# Shaping a nanobody against an AbiEii/AbiGii family toxin

The target is a bacterial nucleotidyl transferase of the AbiEii/AbiGii toxin family, or possibly one domain of it.

Target sequence: MPDGPWQGLFRHALTLIDEIRIHGTANPFWTFGGGTVLMLRYGHRMSKDIDIFVPNPQYLGYVKSRISDAASDITTDYEEHAEFVKLVLPDGEIDFVVSRNLTTPGFDEWTLMDHPMKVETAAEIVAKKMWHRGDRPTARDLFDLSLVIEREPDSLMAAGGVPDSPSRNLSANPGRAPRFPAAALQ

Starting nanobody, 124 residues: QVQLVESGGGLVQPGGSLRLSCAASGFTLSNYLMGWFRQDPGKEREFVAALKAKFGITAYADSVKGRFTISRDNAKNTLYLQMNNPKPEDTAVYYCARGRYYGNMYRASTYDYWGQGTQVTVSS

This is the structural model for those sequences.
Amino acid sequence: MPDGPWQGLFRHALTLIDEIRIHGTANPFWTFGGGTVLMLRYGHRMSKDIDIFVPNPQYLGYVKSRISDAASDITTDYEEHAEFVKLVLPDGEIDFVVSRNLTTPGFDEWTLMDHPMKVETAAEIVAKKMWHRGDRPTARDLFDLSLVIEREPDSLMAAGGVPDSPSRNLSANPGRAPRFPAAALQ
Amino acid sequence: QVQLVESGGGLVQPGGSLRLSCAASGFTLSNYLMGWFRQDPGKEREFVAALKAKFGITAYADSVKGRFTISRDNAKNTLYLQMNNPKPEDTAVYYCARGRYYGNMYRASTYDYWGQGTQVTVSS
């Protein structure tokens, strides 16, 4: 079966995750999330950009095109920030974002493209969207939220203790979650 | 008329292998959530494995991970469960099921059509 646009980007993301494993930490914890995982769960809209969440900002150092030959071979067009790295390709974007799970459980274990992995639950996906963009939701964010409310209300009720938008928590607290890049929420 | 017909059950030795088949008719298998469940007498149906063929997603119960593989043949509109290294606790009636694409794939209530079941017995 021919690959769709998200599968090609995801193979690149797996190569970049290998950089963390090879040059950093054996068995790094990461999750696959964002709008593309919601598409995989619901089939409701097209999505292609890849969002990888990692708990440790040091992991970002291994996926920067300036430092990693593997990342540079994939693309030299990237944005580097303290809490995320965005790699830009002709087909779309791959984001590595420092974030913790906001809900419990925050992920399911699936096998996808012959790789076992942790994929965010629908509740975790919308919790992260609200945490990072709660004061400026896109129309897509609101559509995704309304769909999760319709289809999995019990999961959202269990997640009701998720903190308010980071915009209300933008005081000088260095432990706050980073702003989620707009492309990660497509 | 949606139909799911399981076959391939029988007696198997521990450490051996067995492949279950589920012939689907009345719908295109790749457009739906497909699952395998199993049931001991007097117990609730237990999730074994699920497949969303549209995006190549598979999921497994912890008790069968690494031993069982769910797959399909789109040309034959048939779902499979490859059972490697079966254990006596895998003895059950196995059911093929079709469900809504969304929802909790691990719960039997997500699935709206079921086969008649096929017995698998793993000798102790």

The site joins a helix carrying target Leu40, Arg41 and Tyr42 to a strand running from Asp108 to Leu112, with Arg151 on another helix nearby. Numbering is sequential along each chain and follows no antibody scheme. All structures and outcomes here are computed, so read every effect on binding as a prediction.

Each variant is made from the best design so far, the incumbent, and compared with it. Changes always refer to the binder.

## CDR2 and CDR3 across the helix and strand

Problem: In T58P+Y101W, binder Thr58 starts with a backbone-to-backbone hydrogen bond to target Thr111, while Tyr101 bonds to the backbone of target Leu40 and packs against Tyr42. How does the variant fare?

Solution: It is far inferior by the score, with no reliable pose. Proline lacks a backbone NH and may disrupt strand pairing, but its effect cannot be separated from tryptophan's.

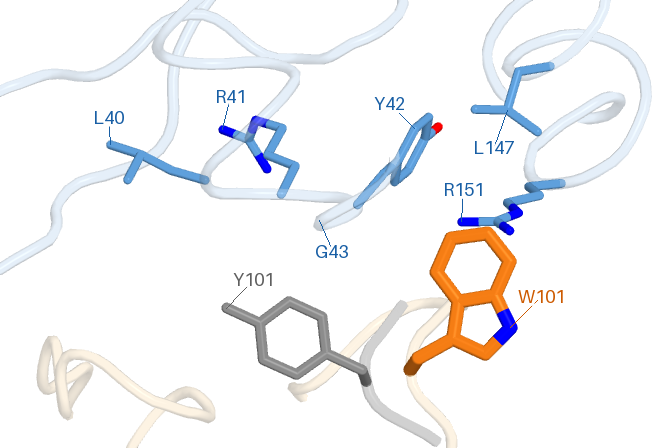
Y101W overlaid on the earlier pose near target Leu40, Tyr42 and Arg151, with the old side chain gray, the new one orange and target residues blue. Dashes in these pictures mark polar contacts in a single prediction; the text follows the consensus of the predictions, so the two can differ.

Problem: G56R+Y101L+Y106D alters Tyr101 at the helix, along with Gly56, which grazes target Thr111 to Met113, and Tyr106, which grazes Asp108 to Trp110. What follows?

Solution: The score places this variant far below the incumbent. Its placement is uncertain, so contacts cannot identify the responsible change.

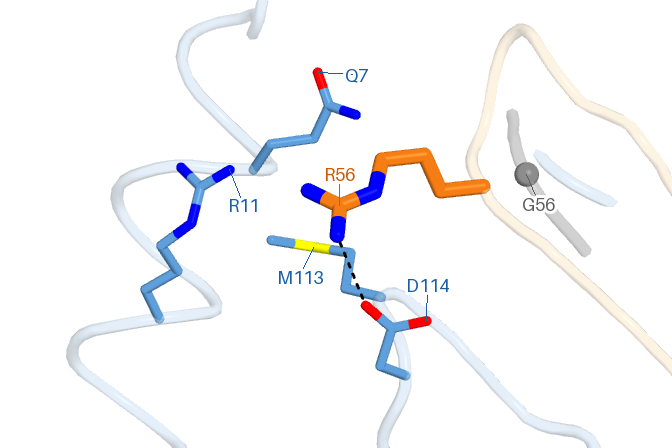
G56R beside target Gln7, Arg11, Met113 and Asp114.

Problem: What does Y101R do alone, replacing the tyrosine that meets target Leu40 and Tyr42?

Solution: The variant is inferior by the score and has no dependable pose. A positive charge may be unwelcome near target Arg41.

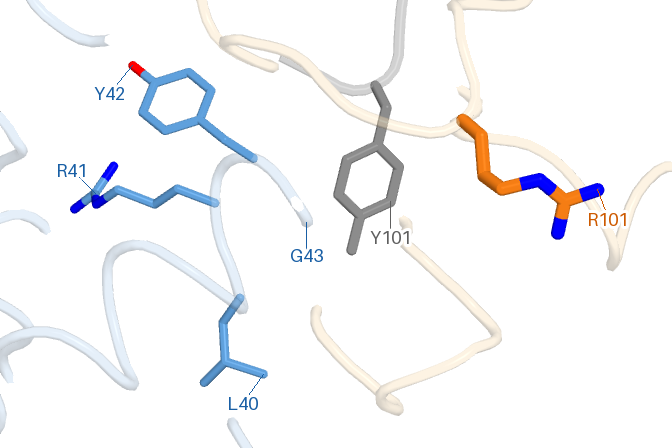
Y101R with target Leu40 to Gly43.

Problem: Y101R+Y106P+R107P adds prolines at Tyr106, lightly touching the target strand, and Arg107, which has no stable contact. How does this combination compare?

Solution: By the score it is far inferior, and it cannot be placed reliably. The prolines may distort CDR3, compounding the cost of Arg101.

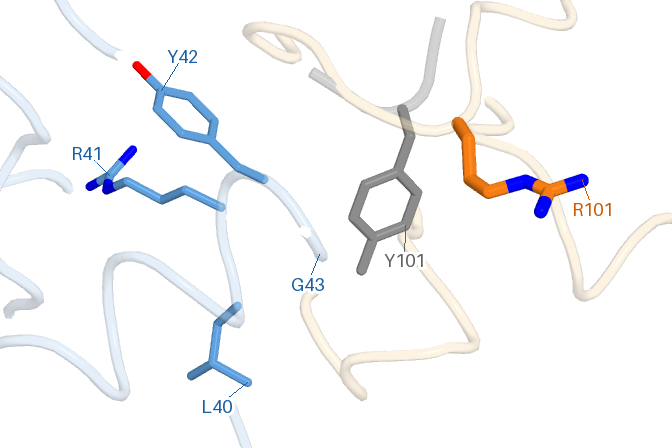
Y101R overlaid on the earlier pose beside target Leu40 to Gly43.

Problem: S30D+T58Q changes CDR1's Ser30, which lacks a steady contact, and Thr58, the backbone partner of target Thr111. What is the result?

Solution: This variant is far superior by the score and becomes the incumbent. Gln58 keeps the backbone bond and also packs against Thr111, while Asp30 finds no steady partner. Glutamine's longer reach is a plausible reason, though neither change is tested alone.

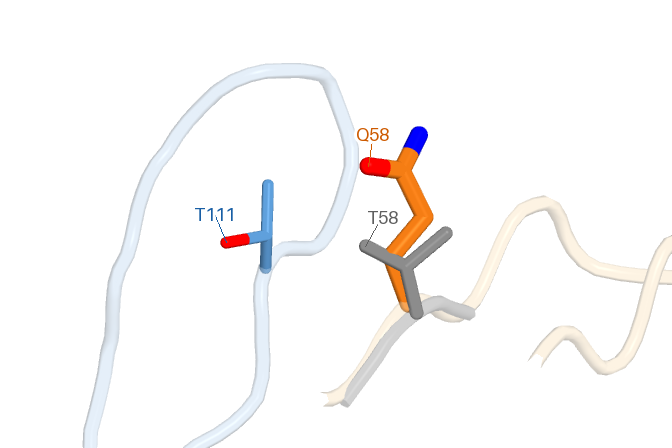
T58Q next to target Thr111.

Problem: Binder Tyr101 now bonds to the backbone of target Leu40 and rests against Arg41 and Tyr42, while Arg100 and Arg107 make no lasting contact. What comes of R100D+Y101M+R107K?

Solution: Superior by the score, it carries all three changes forward. Met101 only brushes Arg41, and Asp100 and Lys107 have no steady partners. Elsewhere, binder Lys52 gains a bond to the backbone of target Leu40, Lys54 meets target Met1, Tyr102 trades packing on target Arg151 for Gly43, and Phe55 leaves target Met39. Tyrosine at 101 is thus dispensable here, and the gain may reflect a resettled interface.

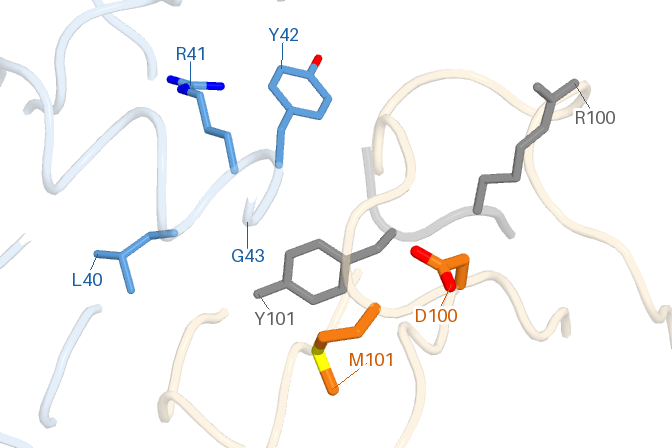
Y101M+R100D near target Leu40 to Gly43.

Problem: Binder Gln58 bonds to and lies against target Thr111, and Ala59 skims target Glu109 and Trp110. How does Q58L+A59Y compare?

Solution: It proves far inferior by the score. Leu58 keeps the Thr111 contacts and Tyr59 packs against Glu109 and Trp110, while binder Lys54 loses target Met1. These contacts do not explain so large a drop.

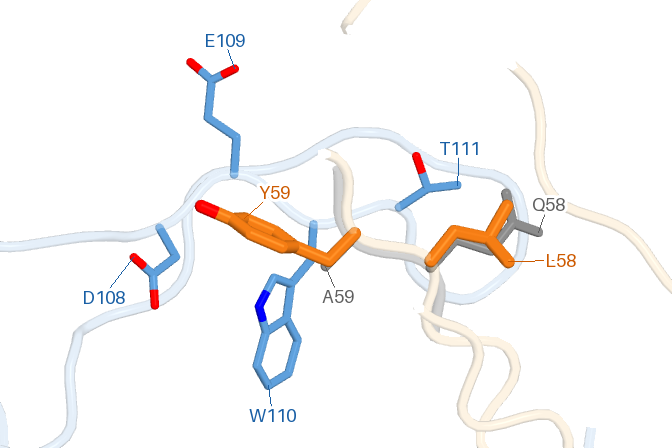
Q58L+A59Y along target Asp108 to Thr111.

## Around target Leu40, Tyr42 and Trp110

Problem: Binder Ile57 sits against target Leu40 and Trp110. Binder Tyr102 covers target Tyr42 and Gly43, and its backbone bonds to Arg151. What happens with I57N+Y102L?

Solution: The result is far inferior by the score, without a trustworthy pose. Polar asparagine probably suits the hydrophobic patch poorly, although Leu102 may contribute.

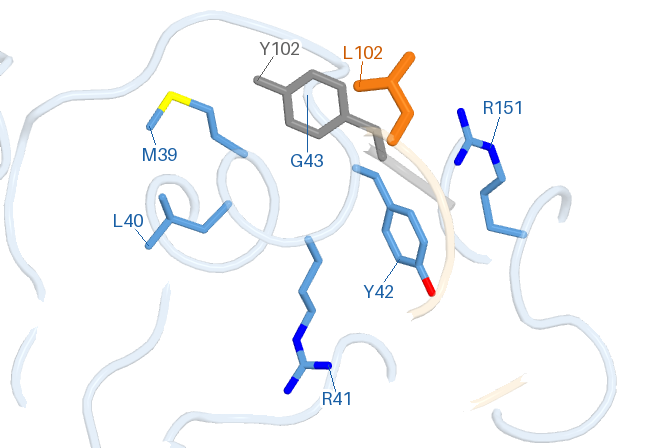
Y102L overlaid on the earlier pose near target Tyr42, Gly43 and Arg151.

Problem: I57F+Y102S puts a ring at the same Leu40 and Trp110 contact and a small hydroxyl group at the Tyr42 contact. Where does it rank?

Solution: It too is far inferior by the score, and its pose is unresolved. Phenylalanine may be the wrong shape for position 57, but the accompanying serine clouds that inference.

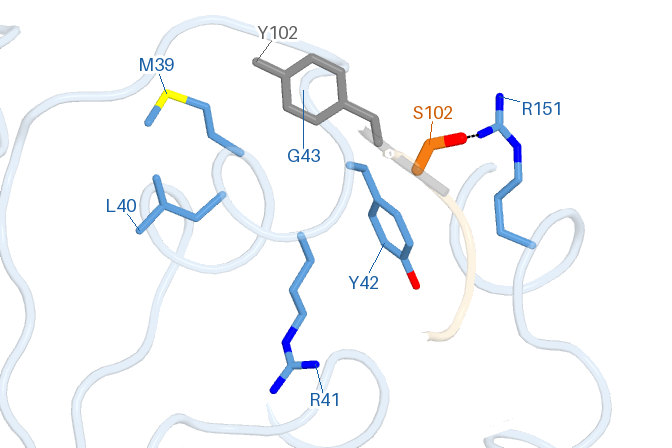
Y102S with target Tyr42, Gly43 and Arg151.

Problem: Binder Lys52 hydrogen-bonds to the backbones of target Leu40 and Arg41, and Tyr102 lies on Tyr42 and Gly43. What does K52L+Y102W bring?

Solution: The incumbent remains far superior by the score. Trp102 retains tyrosine's contacts, but Leu52 scarcely reaches Leu40, and binder Gln58 stops packing against target Thr111. Leucine's side chain cannot donate hydrogen bonds, making it the likelier cause.

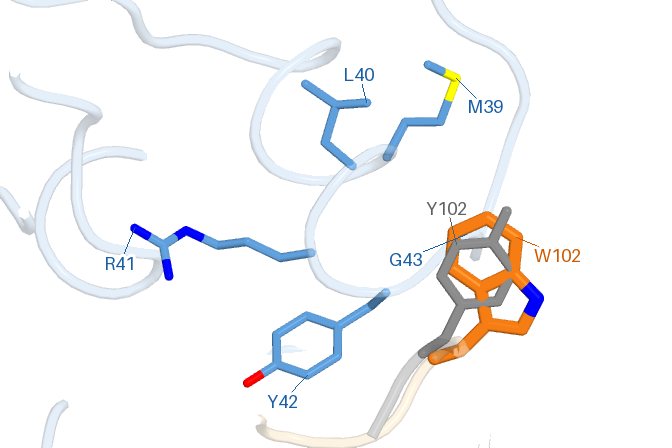
Y102W beside target Met39 to Gly43.

Problem: In the incumbent, Tyr106 packs against target Asp108 and hydrogen-bonds to Trp110. What is the effect of Y106H?

Solution: This single change is far inferior by the score. His106 loses the Trp110 bond and only grazes Asp108, and binder Lys54 leaves target Met1. Histidine is probably too short to reach where tyrosine does.

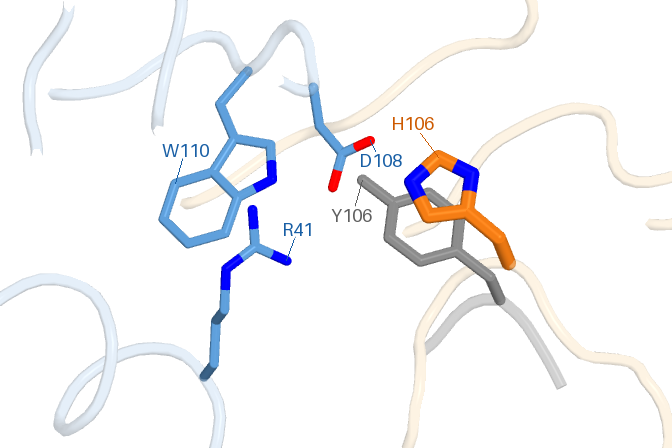
Y106H among target Arg41, Asp108 and Trp110.

Problem: Binder Lys54 rests on target Met1, at the start of the chain. How does K54Y fare?

Solution: The two are about level by the score, and the incumbent stays. Tyr54 lies against target Pro2 instead, suggesting an exchange of similarly modest contacts.

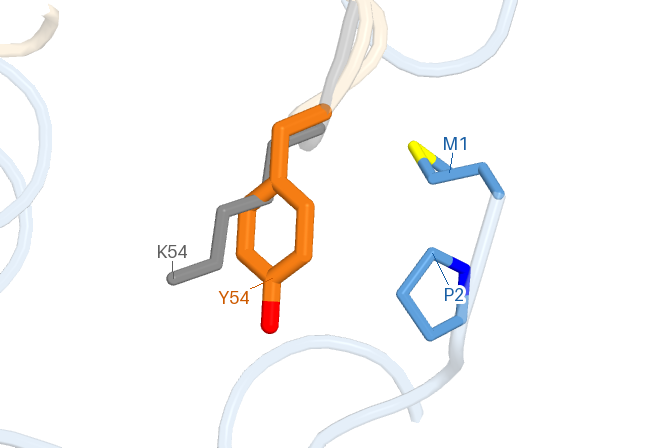
K54Y beside target Met1 and Pro2.

Problem: Binder Phe55 touches target Leu40, Ile57 touches Leu40 and Trp110, and Tyr106 engages Asp108 and Trp110. What about F55M+I57V+Y106R?

Solution: By the score, the variant is far inferior. Met55 packs against target Met1 and Leu40, Val57 keeps only Trp110, and Arg106 bonds to the backbone of target Glu109. Losing tyrosine's contacts may matter, as with His106, but no change is isolated.

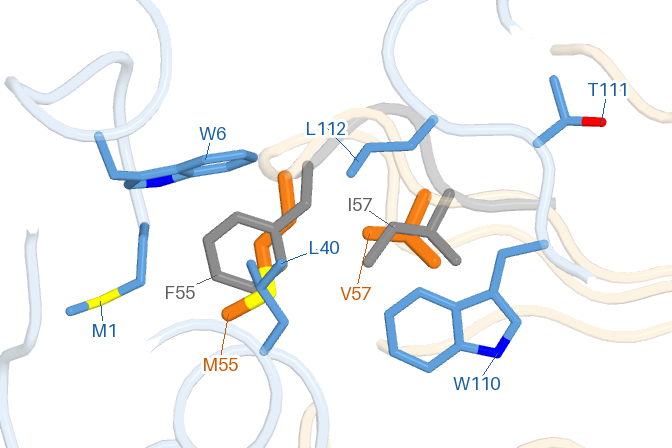
I57V+F55M near target Met1, Leu40 and Trp110.

Problem: F55Y+Y102Q+N104D alters Phe55 on target Leu40, Tyr102 on Tyr42 and Gly43, and Asn104, which skims target Tyr42, Arg151 and Glu152. What results?

Solution: It is inferior by the score. Tyr55 and Gln102 preserve the earlier contacts, and binder Gly56 gains a backbone bond with target Met113. However, Asp104 brings a negative charge close to Glu152, and repulsion may account for the decline.

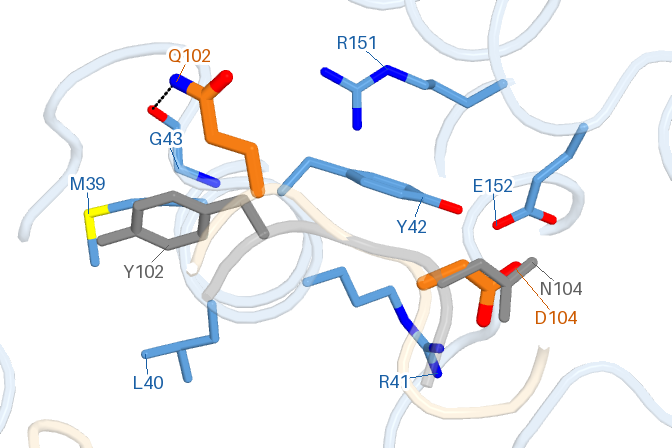
Y102Q+N104D near target Tyr42, Arg151 and Glu152.

Problem: Binder Lys52 bonds to the target helix backbone, and Gly103 lightly touches target Arg41 and Tyr42. How does K52Y+G103Y compare?

Solution: The pair is far inferior by the score, and no clear pose emerges. Lost lysine bonds, crowding at position 103, or both could be responsible.

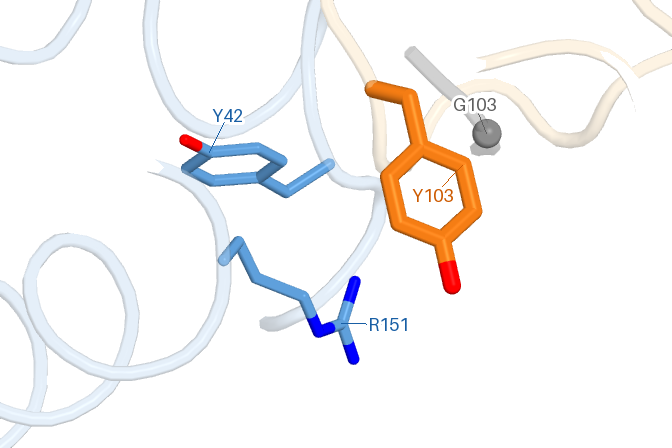
G103Y with target Tyr42 and Arg151.

Problem: I57S changes only the isoleucine lying against target Leu40 and Trp110. What does serine do here?

Solution: It leaves the design far inferior by the score, with its placement uncertain. This isolates position 57 and suggests that its hydrophobic bulk helps seat the binder.

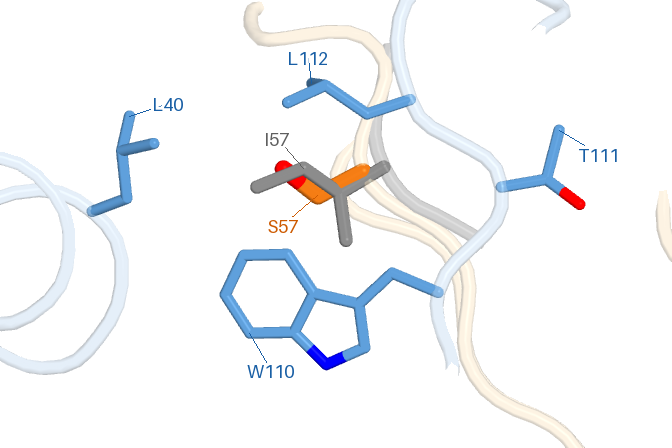
I57S overlaid on the earlier pose near target Leu40, Trp110 and Leu112.

Problem: Y102T changes only the residue that covers target Tyr42 and Gly43 and bonds to Arg151. Where does it stand?

Solution: It roughly ties by the score and is not carried forward. Thr102 keeps the Tyr42 packing and the backbone bond to Arg151, while binder Asn104 settles against Tyr42 and Gly56 bonds to target Met113. The ring appears unnecessary, which points toward position 57 in the earlier variants that changed both.

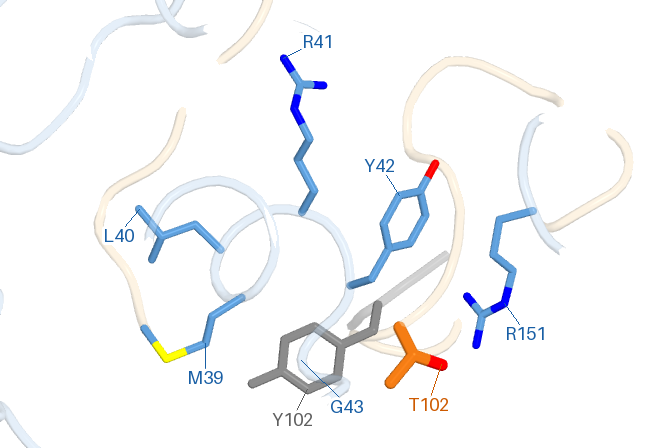
Y102T near target Tyr42, Gly43 and Arg151.

## The loop beyond the target strand

Problem: Binder Gly56 makes only glancing contact with target Thr111, Leu112 and Met113. What does G56N do?

Solution: The variant is superior by the score and takes over as incumbent. Asn56 pairs backbone to backbone with Met113, packs against it, and hydrogen-bonds to target Asp114. A compact polar side chain seems to suit this loop, outweighing binder Ile57's lost contact with target Leu40.

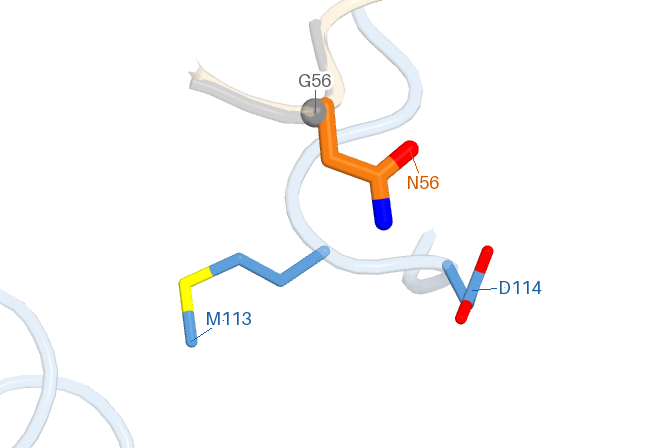
G56N beside target Met113 and Asp114.

## What the target wants from a binder

The best design carries S30D+G56N+T58Q+R100D+Y101M+R107K. It is far superior to the start by the score, and its interface is predicted with confidence.

Final sequence: QVQLVESGGGLVQPGGSLRLSCAASGFTLDNYLMGWFRQDPGKEREFVAALKAKFNIQAYADSVKGRFTISRDNAKNTLYLQMNNPKPEDTAVYYCARGDMYGNMYKASTYDYWGQGTQVTVSS

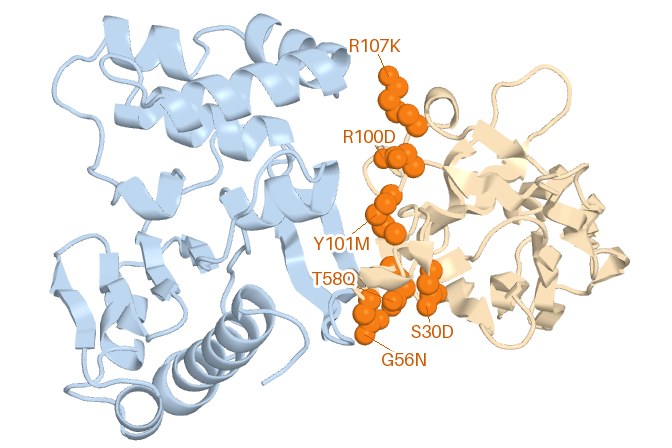
The final complex, with the target pale blue, the binder pale orange and side chains that differ from the start as orange spheres.

The predictions favor a CDR2 that follows the target strand into the next loop, with binder Gln58 paired to target Thr111 and polar Asn56 engaging Met113 and Asp114. Between them, they favor a branched hydrophobic residue, Ile57, against target Trp110 and Leu112. Binder Met105 also packs against Trp110, and Tyr106 supplies a long aromatic side chain that hydrogen-bonds to it. Single changes give the clearest evidence for positions 56, 57 and 106.

At the helix, the favored design offers a hydrogen-bond donor, Lys52, to the backbones of target Leu40 and Arg41, with hydrophobic Phe55 against Leu40. Binder position 102 meets target Tyr42 and Arg151 about equally well as tyrosine or threonine, and position 54 accepts lysine or tyrosine. Binder Lys65 and Lys107 form modelled salt bridges with target Glu109 and Asp154, respectively, though their separate worth is untested.

The predictions disfavor serine at 57, histidine at 106 and arginine at 101. With less certainty, because the changes come in groups, they also argue against replacing Lys52, putting proline in the contacting loops, adding bulk at 59 or 103, and placing an acid near target Glu152.